Mutating a nanobody against an Actinomadura carrier domain

The most distinctive residue at this site was the serine of an Asp-Ser-Leu motif, a polar spot beside a largely hydrophobic helical surface. It belonged to the target, a carrier domain-containing protein from Actinomadura. All structures and binding effects described here were computed, and none was measured.

Target sequence: MKLFRGRDTRGRVLSLLAKSQPGLSASGLRGDQRLQEDLGLDSLSVVAVAVRLHEELGVDLAALAERAPSVVTVDDLVKTVESLTDGAE

Starting nanobody: QVQLVESGGGLVQAGGSLRLSCAASGSISVIAEAGWYRQAPGKERELVAAIDFFSWTKYADSVKGRFTISRDNAKNTVYLQMNSLKPEDTAVYYCNFDLLYLRGGRGEFHDYWGKGTPVTVSS

Structure prediction before any mutation:
């Protein structure tokens, strides 16, 4: 079974974000873009992304929720997910 | 078993402020979204403010700039700061939590409502 692990965490997070909004592509996302103000994510999209992060990357949602107020940009999300997945190695 | 306990309602003069609190009792998972709704006599219940998993907020137009919703995940509590109150804000205020549970890696949502707390704004 092929496993997509932490070495590609950024790519996987960007792919999940791109799927959350029509017209976004992973290649068009920049780390400094704000999730709400620049990318237009709404509450349904952000919960869907969070559930997908749990399902695909094993992210603990309680831990993510504790970090969520500090997650503003694409890079904030990527770094948060990396810390919640790479710290487990 | 989850119960939502509301506090902070009451009588206040126009121009005054109140802070509503809604705390979940019991063991809960993650608050996916929480909101405050209100219902005045003879009117339908309406959304006042909502806050989601990432603490992003939404407000009814009639309260923007006057009301602020916030959450404290460590206390499983959501707040509504109501400033510059007007008589038309008079209503029973209800909190709602939409809780996300992960069962076997799947997300299940369960919503809960408070019993309501009356707010009266006198002119």
């Amino acid at each position: 079974m092929k496993l997509f692990r932490g070495r590609d965490t950024r790519g996987r997070v960007l792919s999940l974000l791109a799927k959350s909004q029509p017209g976004l592509s992973a290649s068009g996302l920049r780390g400094d873009q704000r999730l709400q103000e620049d990318l237009g994510l709404d509450s349904l999209s952000v919960v869907a992304v969070a559930v997908r992060l749990h399902e695909e990357l094993g992210v603990d949602l309680a831990a993510l929720a504790e970090r969520a107020p500090s997650v503003v940009t694409v890079d904030d999300l990527v770094k948060t997910v990396e810390s919640l997945t790479d710290g487990a190695e | 078993q989850v119960q939502l306990v509301e506090s902070g309602g009451g009588l206040v003069q126009a121009g005054g402020s109140l802070r509503l609190s809604c705390a979940a009792s019991g063991s809960i998972s993650v608050i996916a979204e929480a909101g405050w709704y209100r219902q005045a006599p003879g009117k339908e219940r309406e959304l006042v403010a909502a806050i989601d998993f990432f603490s992003w907020t939404k407000y009814a137009d009639s309260v923007k700039g006057r009301f602020t919703i916030s959450r404290d995940n460590a206390k499983n509590t959501v707040y509504l700061q109501m400033n510059s109150l007007k008589p038309e804000d008079t209503a029973v205020y209800y909190c709602n939590f939409d809780l996300l549970y992960l069962r076997g890696g799947r997300g299940e949502f369960h919503d809960y409502w408070g019993k309501g707390t009356p707010v009266t704004v006198s002119s």

Numbering runs sequentially along each chain, without an antibody scheme, and every mutation was in the nanobody.

The first mutant was Ala32→Val in CDR1, where alanine only grazed target Val47. It was computed to be unfavorable, and no reliable pose emerged to explain why.

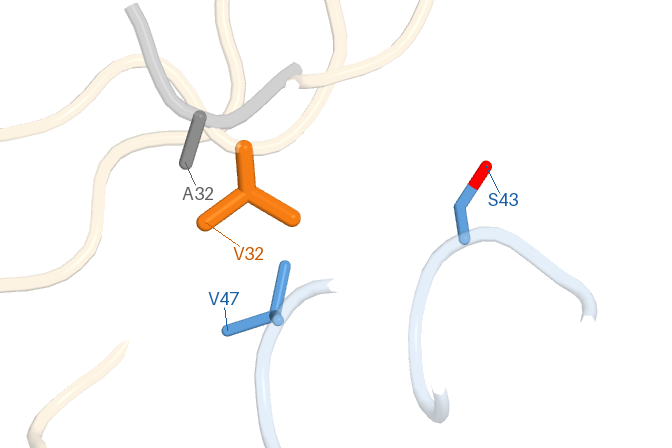
Ala32→Val near target Ser43 and Val47, with the old side chain gray, the new one orange and target residues blue. These views use one predicted model apiece and draw its polar contacts as dashes; only those that persist from model to model count as bonds in the text.

Leu102→Phe changed a CDR3 residue lying against target His54 and Leu61. The computed effect was unfavorable. The complex became uncertain, perhaps because a rigid ring was too bulky there.

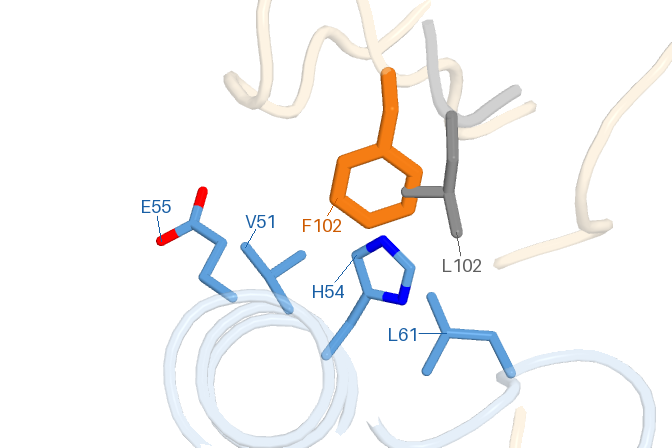
Leu102→Phe with target Val51, His54, Glu55 and Leu61.

Leu102→Val shortened the same side chain. This was computed to be neutral, so the starting design remained the running best. Valine kept target His54 but lost Leu61, suggesting that the latter contact was dispensable.

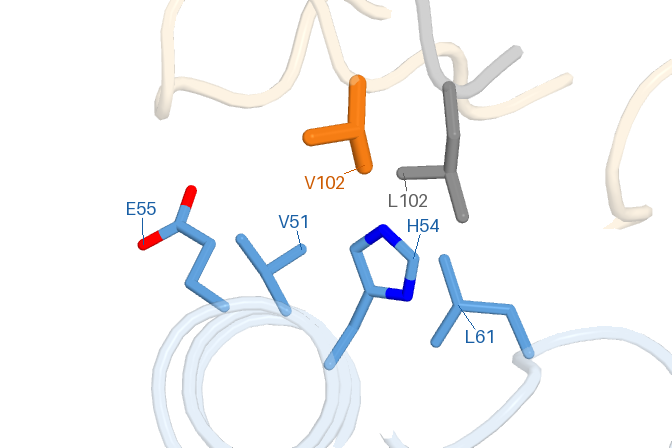
Leu102→Val with target Val51, His54, Glu55 and Leu61.

Ala32→Val + Asp52→Asn paired the mutation beside target Val47 with one in CDR2, where aspartate hydrogen-bonded to target Ser43. The pair was computed to be favorable and became the running best. Val32 packed against target Ser43 and Val47, Asn52 kept the hydrogen bond, and binder Glu33 also bonded to Ser43. Binder Phe53 gained target Val46 and Val47, while binder Val30 lost target Leu61 and Ala62, and binder Leu102 left target His54. Since Val32 alone had been unfavorable, removing the aspartate's charge may have let these loops settle differently around the serine. Asn52 was never tested alone.

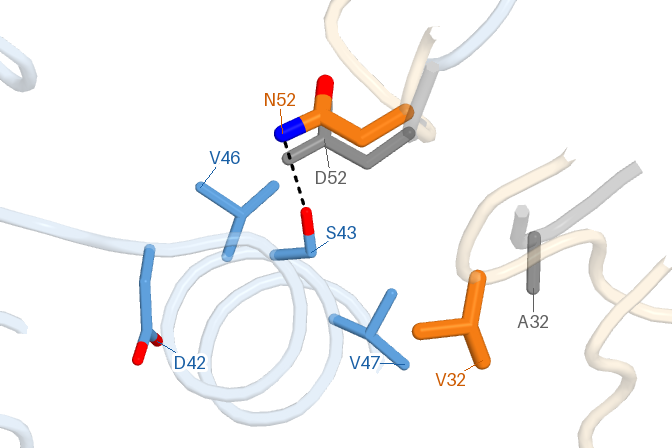
Ala32→Val + Asp52→Asn with target Asp42, Ser43, Val46 and Val47.

Phe54→Leu replaced a CDR2 ring nestled among target Leu35, Val46, Leu64, Ala68 and Val71. It was computed to be strongly unfavorable, leaving no dependable pose. Hydrophobicity alone was apparently insufficient, and the shorter, branched leucine may have fitted this pocket poorly.

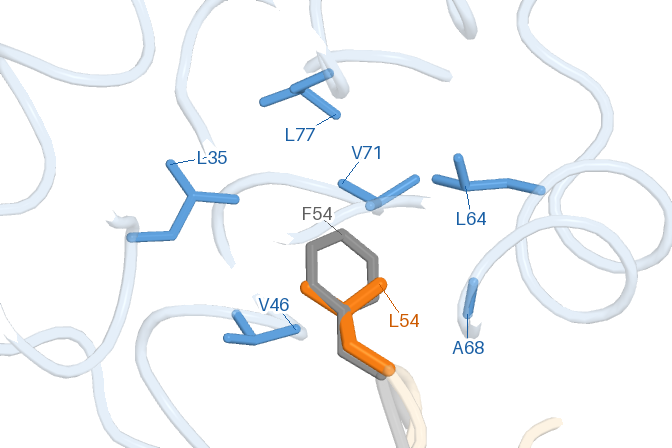
Phe54→Leu among target Leu35, Val46, Leu64, Ala68 and Val71.

In Ser55→Met + Leu102→Gln, the CDR2 serine had brushed target Pro69, and the leucine by now rested on target Val51. Together the mutations were computed to be unfavorable. The nanobody could not be placed reliably, and either added bulk at 55 or a polar amide at 102 could have been responsible.

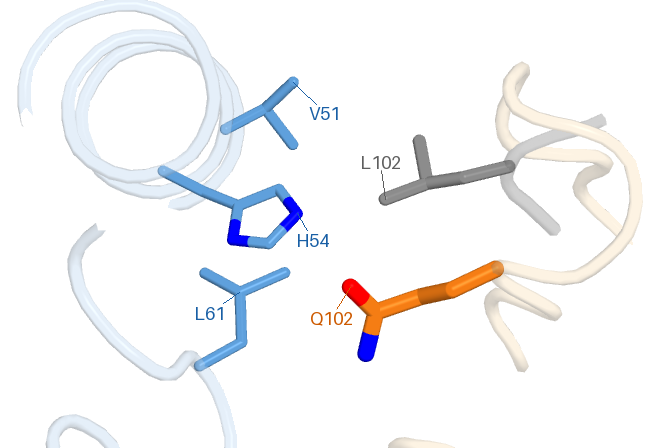
Leu102→Gln laid onto the earlier pose, with target Val51, His54 and Leu61.

Phe54→Pro took the ring out of the pocket around target Val46 and Val71. The computed result was strongly unfavorable, with no convincing pose. Proline probably left the pocket unfilled and may also have distorted the CDR2 backbone.

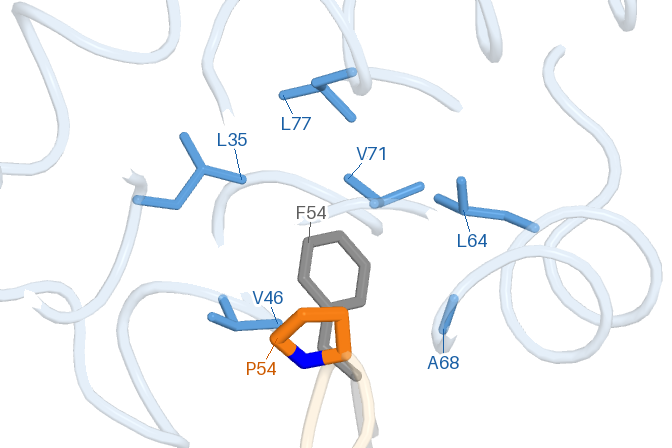
Phe54→Pro laid onto the earlier pose, with target Leu35, Val46, Leu64, Ala68 and Val71.

Phe109→Ile altered the CDR3 residue covering target Leu44. It was computed to be unfavorable by a wide margin. No trustworthy arrangement was found, and a plausible reading is that the broad ring supplied packing or loop support that a β-branched side chain could not.

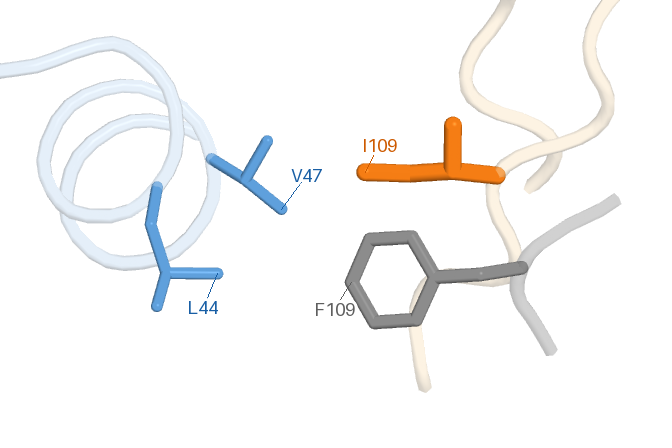
Phe109→Ile beside target Leu44 and Val47.

Gly107→Arg added a long, charged side chain at a CDR3 position with no lasting target contact. Computed to be favorable, it joined the running best. Arginine reached target Val51, Arg52 and Glu55, but only lightly. Attraction to the glutamate may have helped, although such faint contacts did not fully explain the gain.

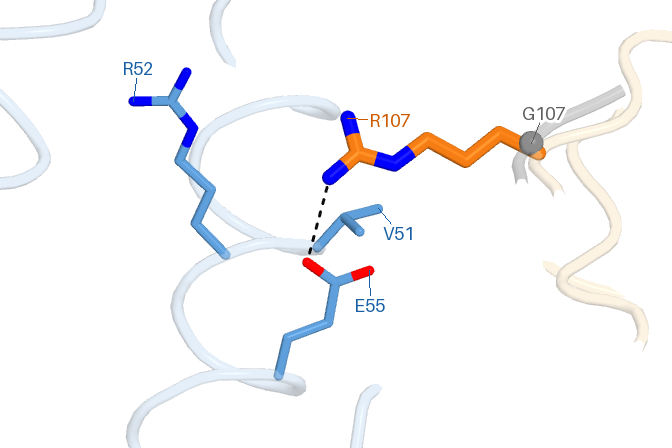
Gly107→Arg with target Val51, Arg52 and Glu55.

Phe54→Leu + Arg107→Leu changed both the ring in the target's Val46 pocket and the arginine near target Glu55. This mutant was computed to be strongly unfavorable and had no reliable pose. Leu54 had already been very costly alone, so the effect of Leu107 could not be separated.

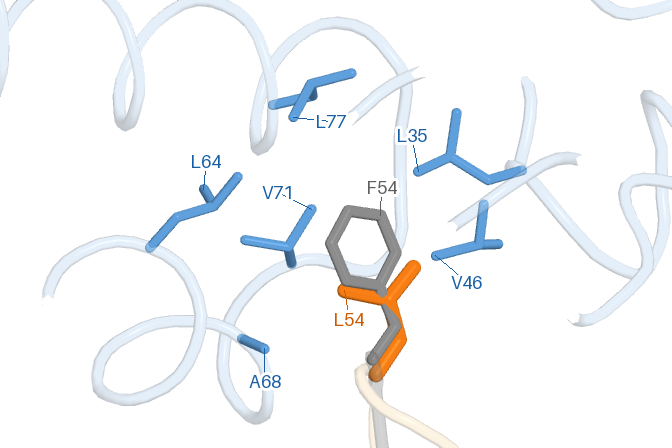
The Phe54→Leu mutation of the pair, with target Leu35, Val46, Leu64, Ala68 and Val71.

Phe53→Gln replaced the neighboring CDR2 ring, which lay across target Val46, Val47, Ala50, Leu64 and Ala65. The change was computed to be highly unfavorable. The binding geometry became uncertain, probably because a flexible polar amide was a poor cover for these nonpolar side chains.

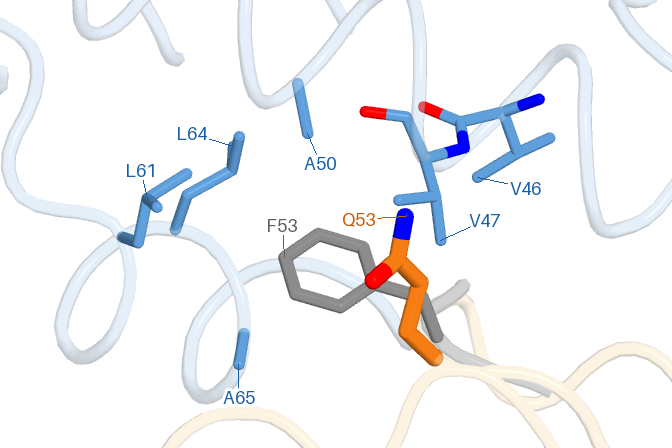
Phe53→Gln laid onto the earlier pose, with target Val46, Val47, Ala50, Leu64 and Ala65.

Phe53→Tyr added a hydroxyl to the ring on that same patch. It was computed to be favorable and was carried forward. Tyrosine lost target Val46, kept Val47, Ala50, Leu64 and Ala65, and hydrogen-bonded to the backbone of target Leu61. The likely benefit was a polar anchor that preserved most of the aromatic packing, since even a hydrophobic patch can offer backbone partners.

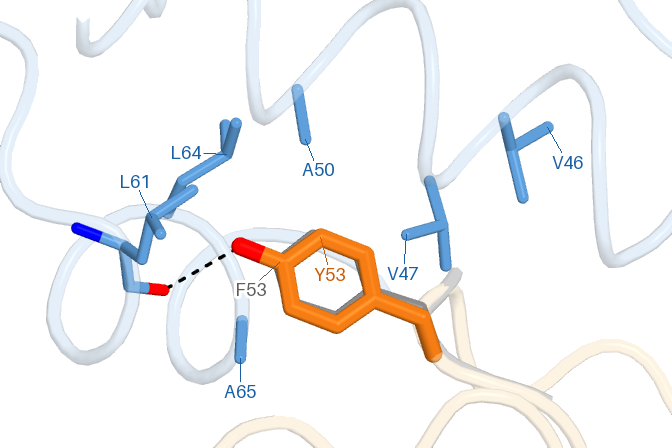
Phe53→Tyr with target Val47, Ala50, Leu61, Leu64 and Ala65.

Tyr53→Asn + Phe109→Arg exchanged that tyrosine and the ring on target Leu44 for polar residues. The computed effect was strongly unfavorable, and no credible pose remained. Lost hydrophobic packing would fit the earlier results at both positions, but neither mutation was isolated.

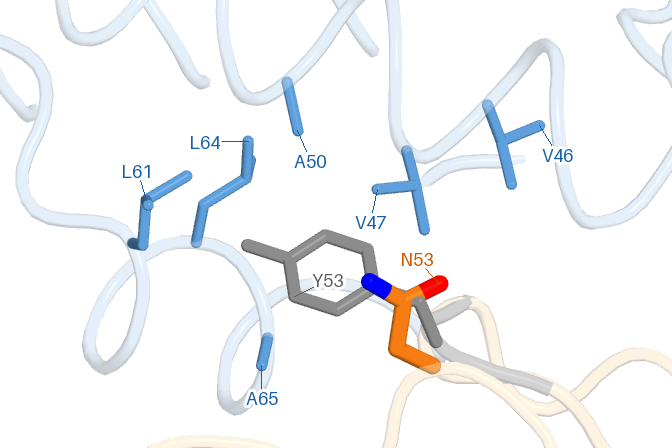
Tyr53→Asn laid onto the earlier pose, with target Val47, Ala50, Leu61, Leu64 and Ala65.

Arg107→Ala trimmed an arginine that, in the running best, now leaned on target Val51 and formed a salt bridge with Glu55, despite the nearby positive charge of target Arg52. It was computed to be strongly unfavorable. Alanine made no persistent contact, although binder Val30 regained target Leu61. The salt bridge and packing had apparently outweighed any repulsion.

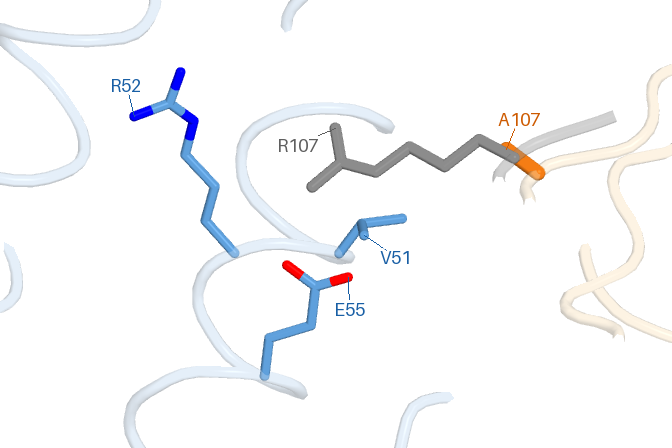
Arg107→Ala with target Val51, Arg52 and Glu55.

Phe54→Met put a flexible chain in place of the ring touching target Leu35, Val46, Leu64, Ala68 and Val71. This mutant was computed to be favorable and took over as the running best. Methionine retained only Val46, Ala68 and Val71, while binder Trp56 picked up target Asp42. Being long and unbranched, methionine may have adapted to the pocket in a way leucine and proline could not, while letting its neighbor settle.

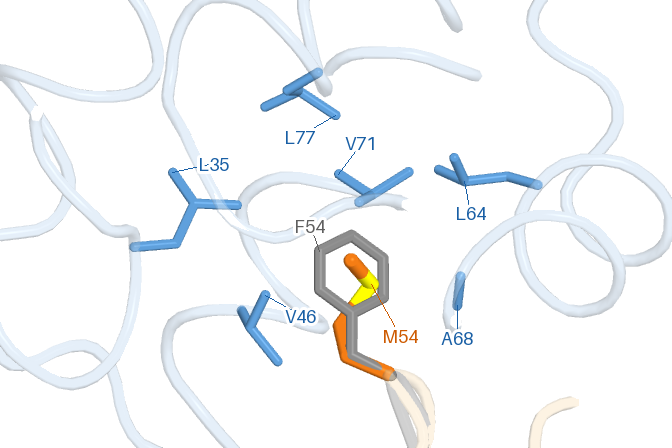
Phe54→Met among target Leu35, Val46, Leu64, Ala68 and Val71.

Met54→Tyr placed a hydroxyl-bearing ring where methionine met target Val46, Ala68 and Val71. The outcome was computed to be strongly unfavorable. Tyrosine touched target Leu35, Val46 and Ala68 but not Val71. Binder Trp56 lost target Asp42, and binder Val30 gained target Val47. Because phenylalanine had been tolerated, the hydroxyl was the likely problem, adding length and polarity in a greasy pocket.

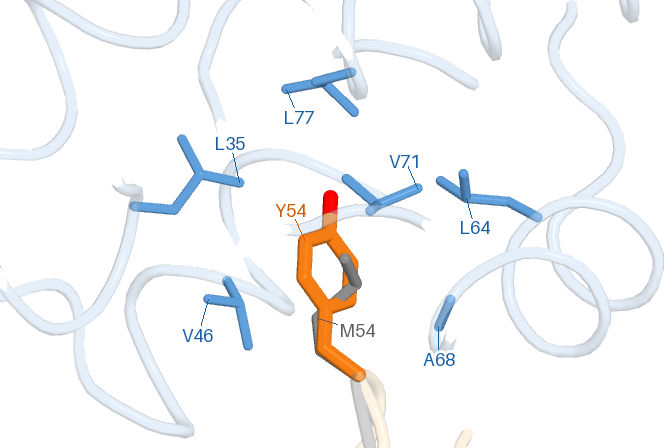
Met54→Tyr among target Leu35, Val46, Leu64, Ala68 and Val71.

The overall best design carried Ala32→Val + Asp52→Asn + Phe53→Tyr + Phe54→Met + Gly107→Arg. It was computed to be far more favorable than the start, with a confidently predicted interface.

Final nanobody: QVQLVESGGGLVQAGGSLRLSCAASGSISVIVEAGWYRQAPGKERELVAAINYMSWTKYADSVKGRFTISRDNAKNTVYLQMNSLKPEDTAVYYCNFDLLYLRGGRREFHDYWGKGTPVTVSS

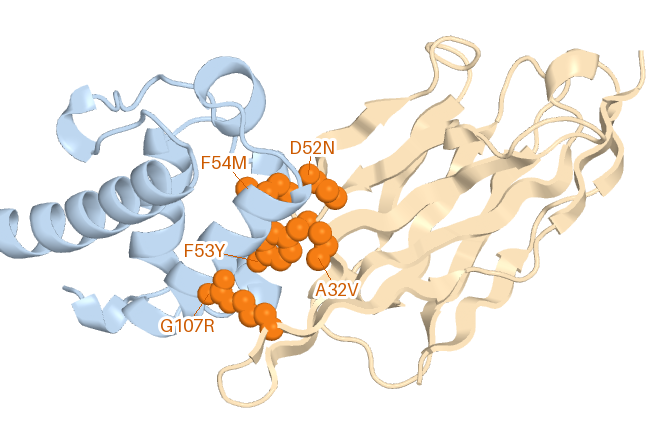
The whole final complex, with the target pale blue, the nanobody pale orange and the mutated side chains as orange spheres.

The predictions favored an interface centered on the binder's CDR2. Position 53 suited an aromatic ring, best of all a tyrosine reaching the backbone of target Leu61. Position 54 suited methionine, followed by phenylalanine, against target Val46, Ala68 and Val71. Binder Trp56 covered target Leu35, Gln36, Leu41, Asp42 and Val46, and framework Arg71 and Asn73 hydrogen-bonded to the target's Ala65 backbone and Glu66, respectively, though these positions were never varied.

Around target Ser43, the predictions favored binder Val32 together with a neutral Asn52, with Glu33 sharing in the hydrogen bonding. In CDR3 they favored arginine at 107 for target Glu55, phenylalanine at 109 for target Leu44, and a modest aliphatic residue at 102. They argued against Val32 with Asp52 still present, polar nonaromatic residues at 53, leucine, proline or tyrosine at 54, phenylalanine at 102, alanine at 107, and giving up the ring at 109.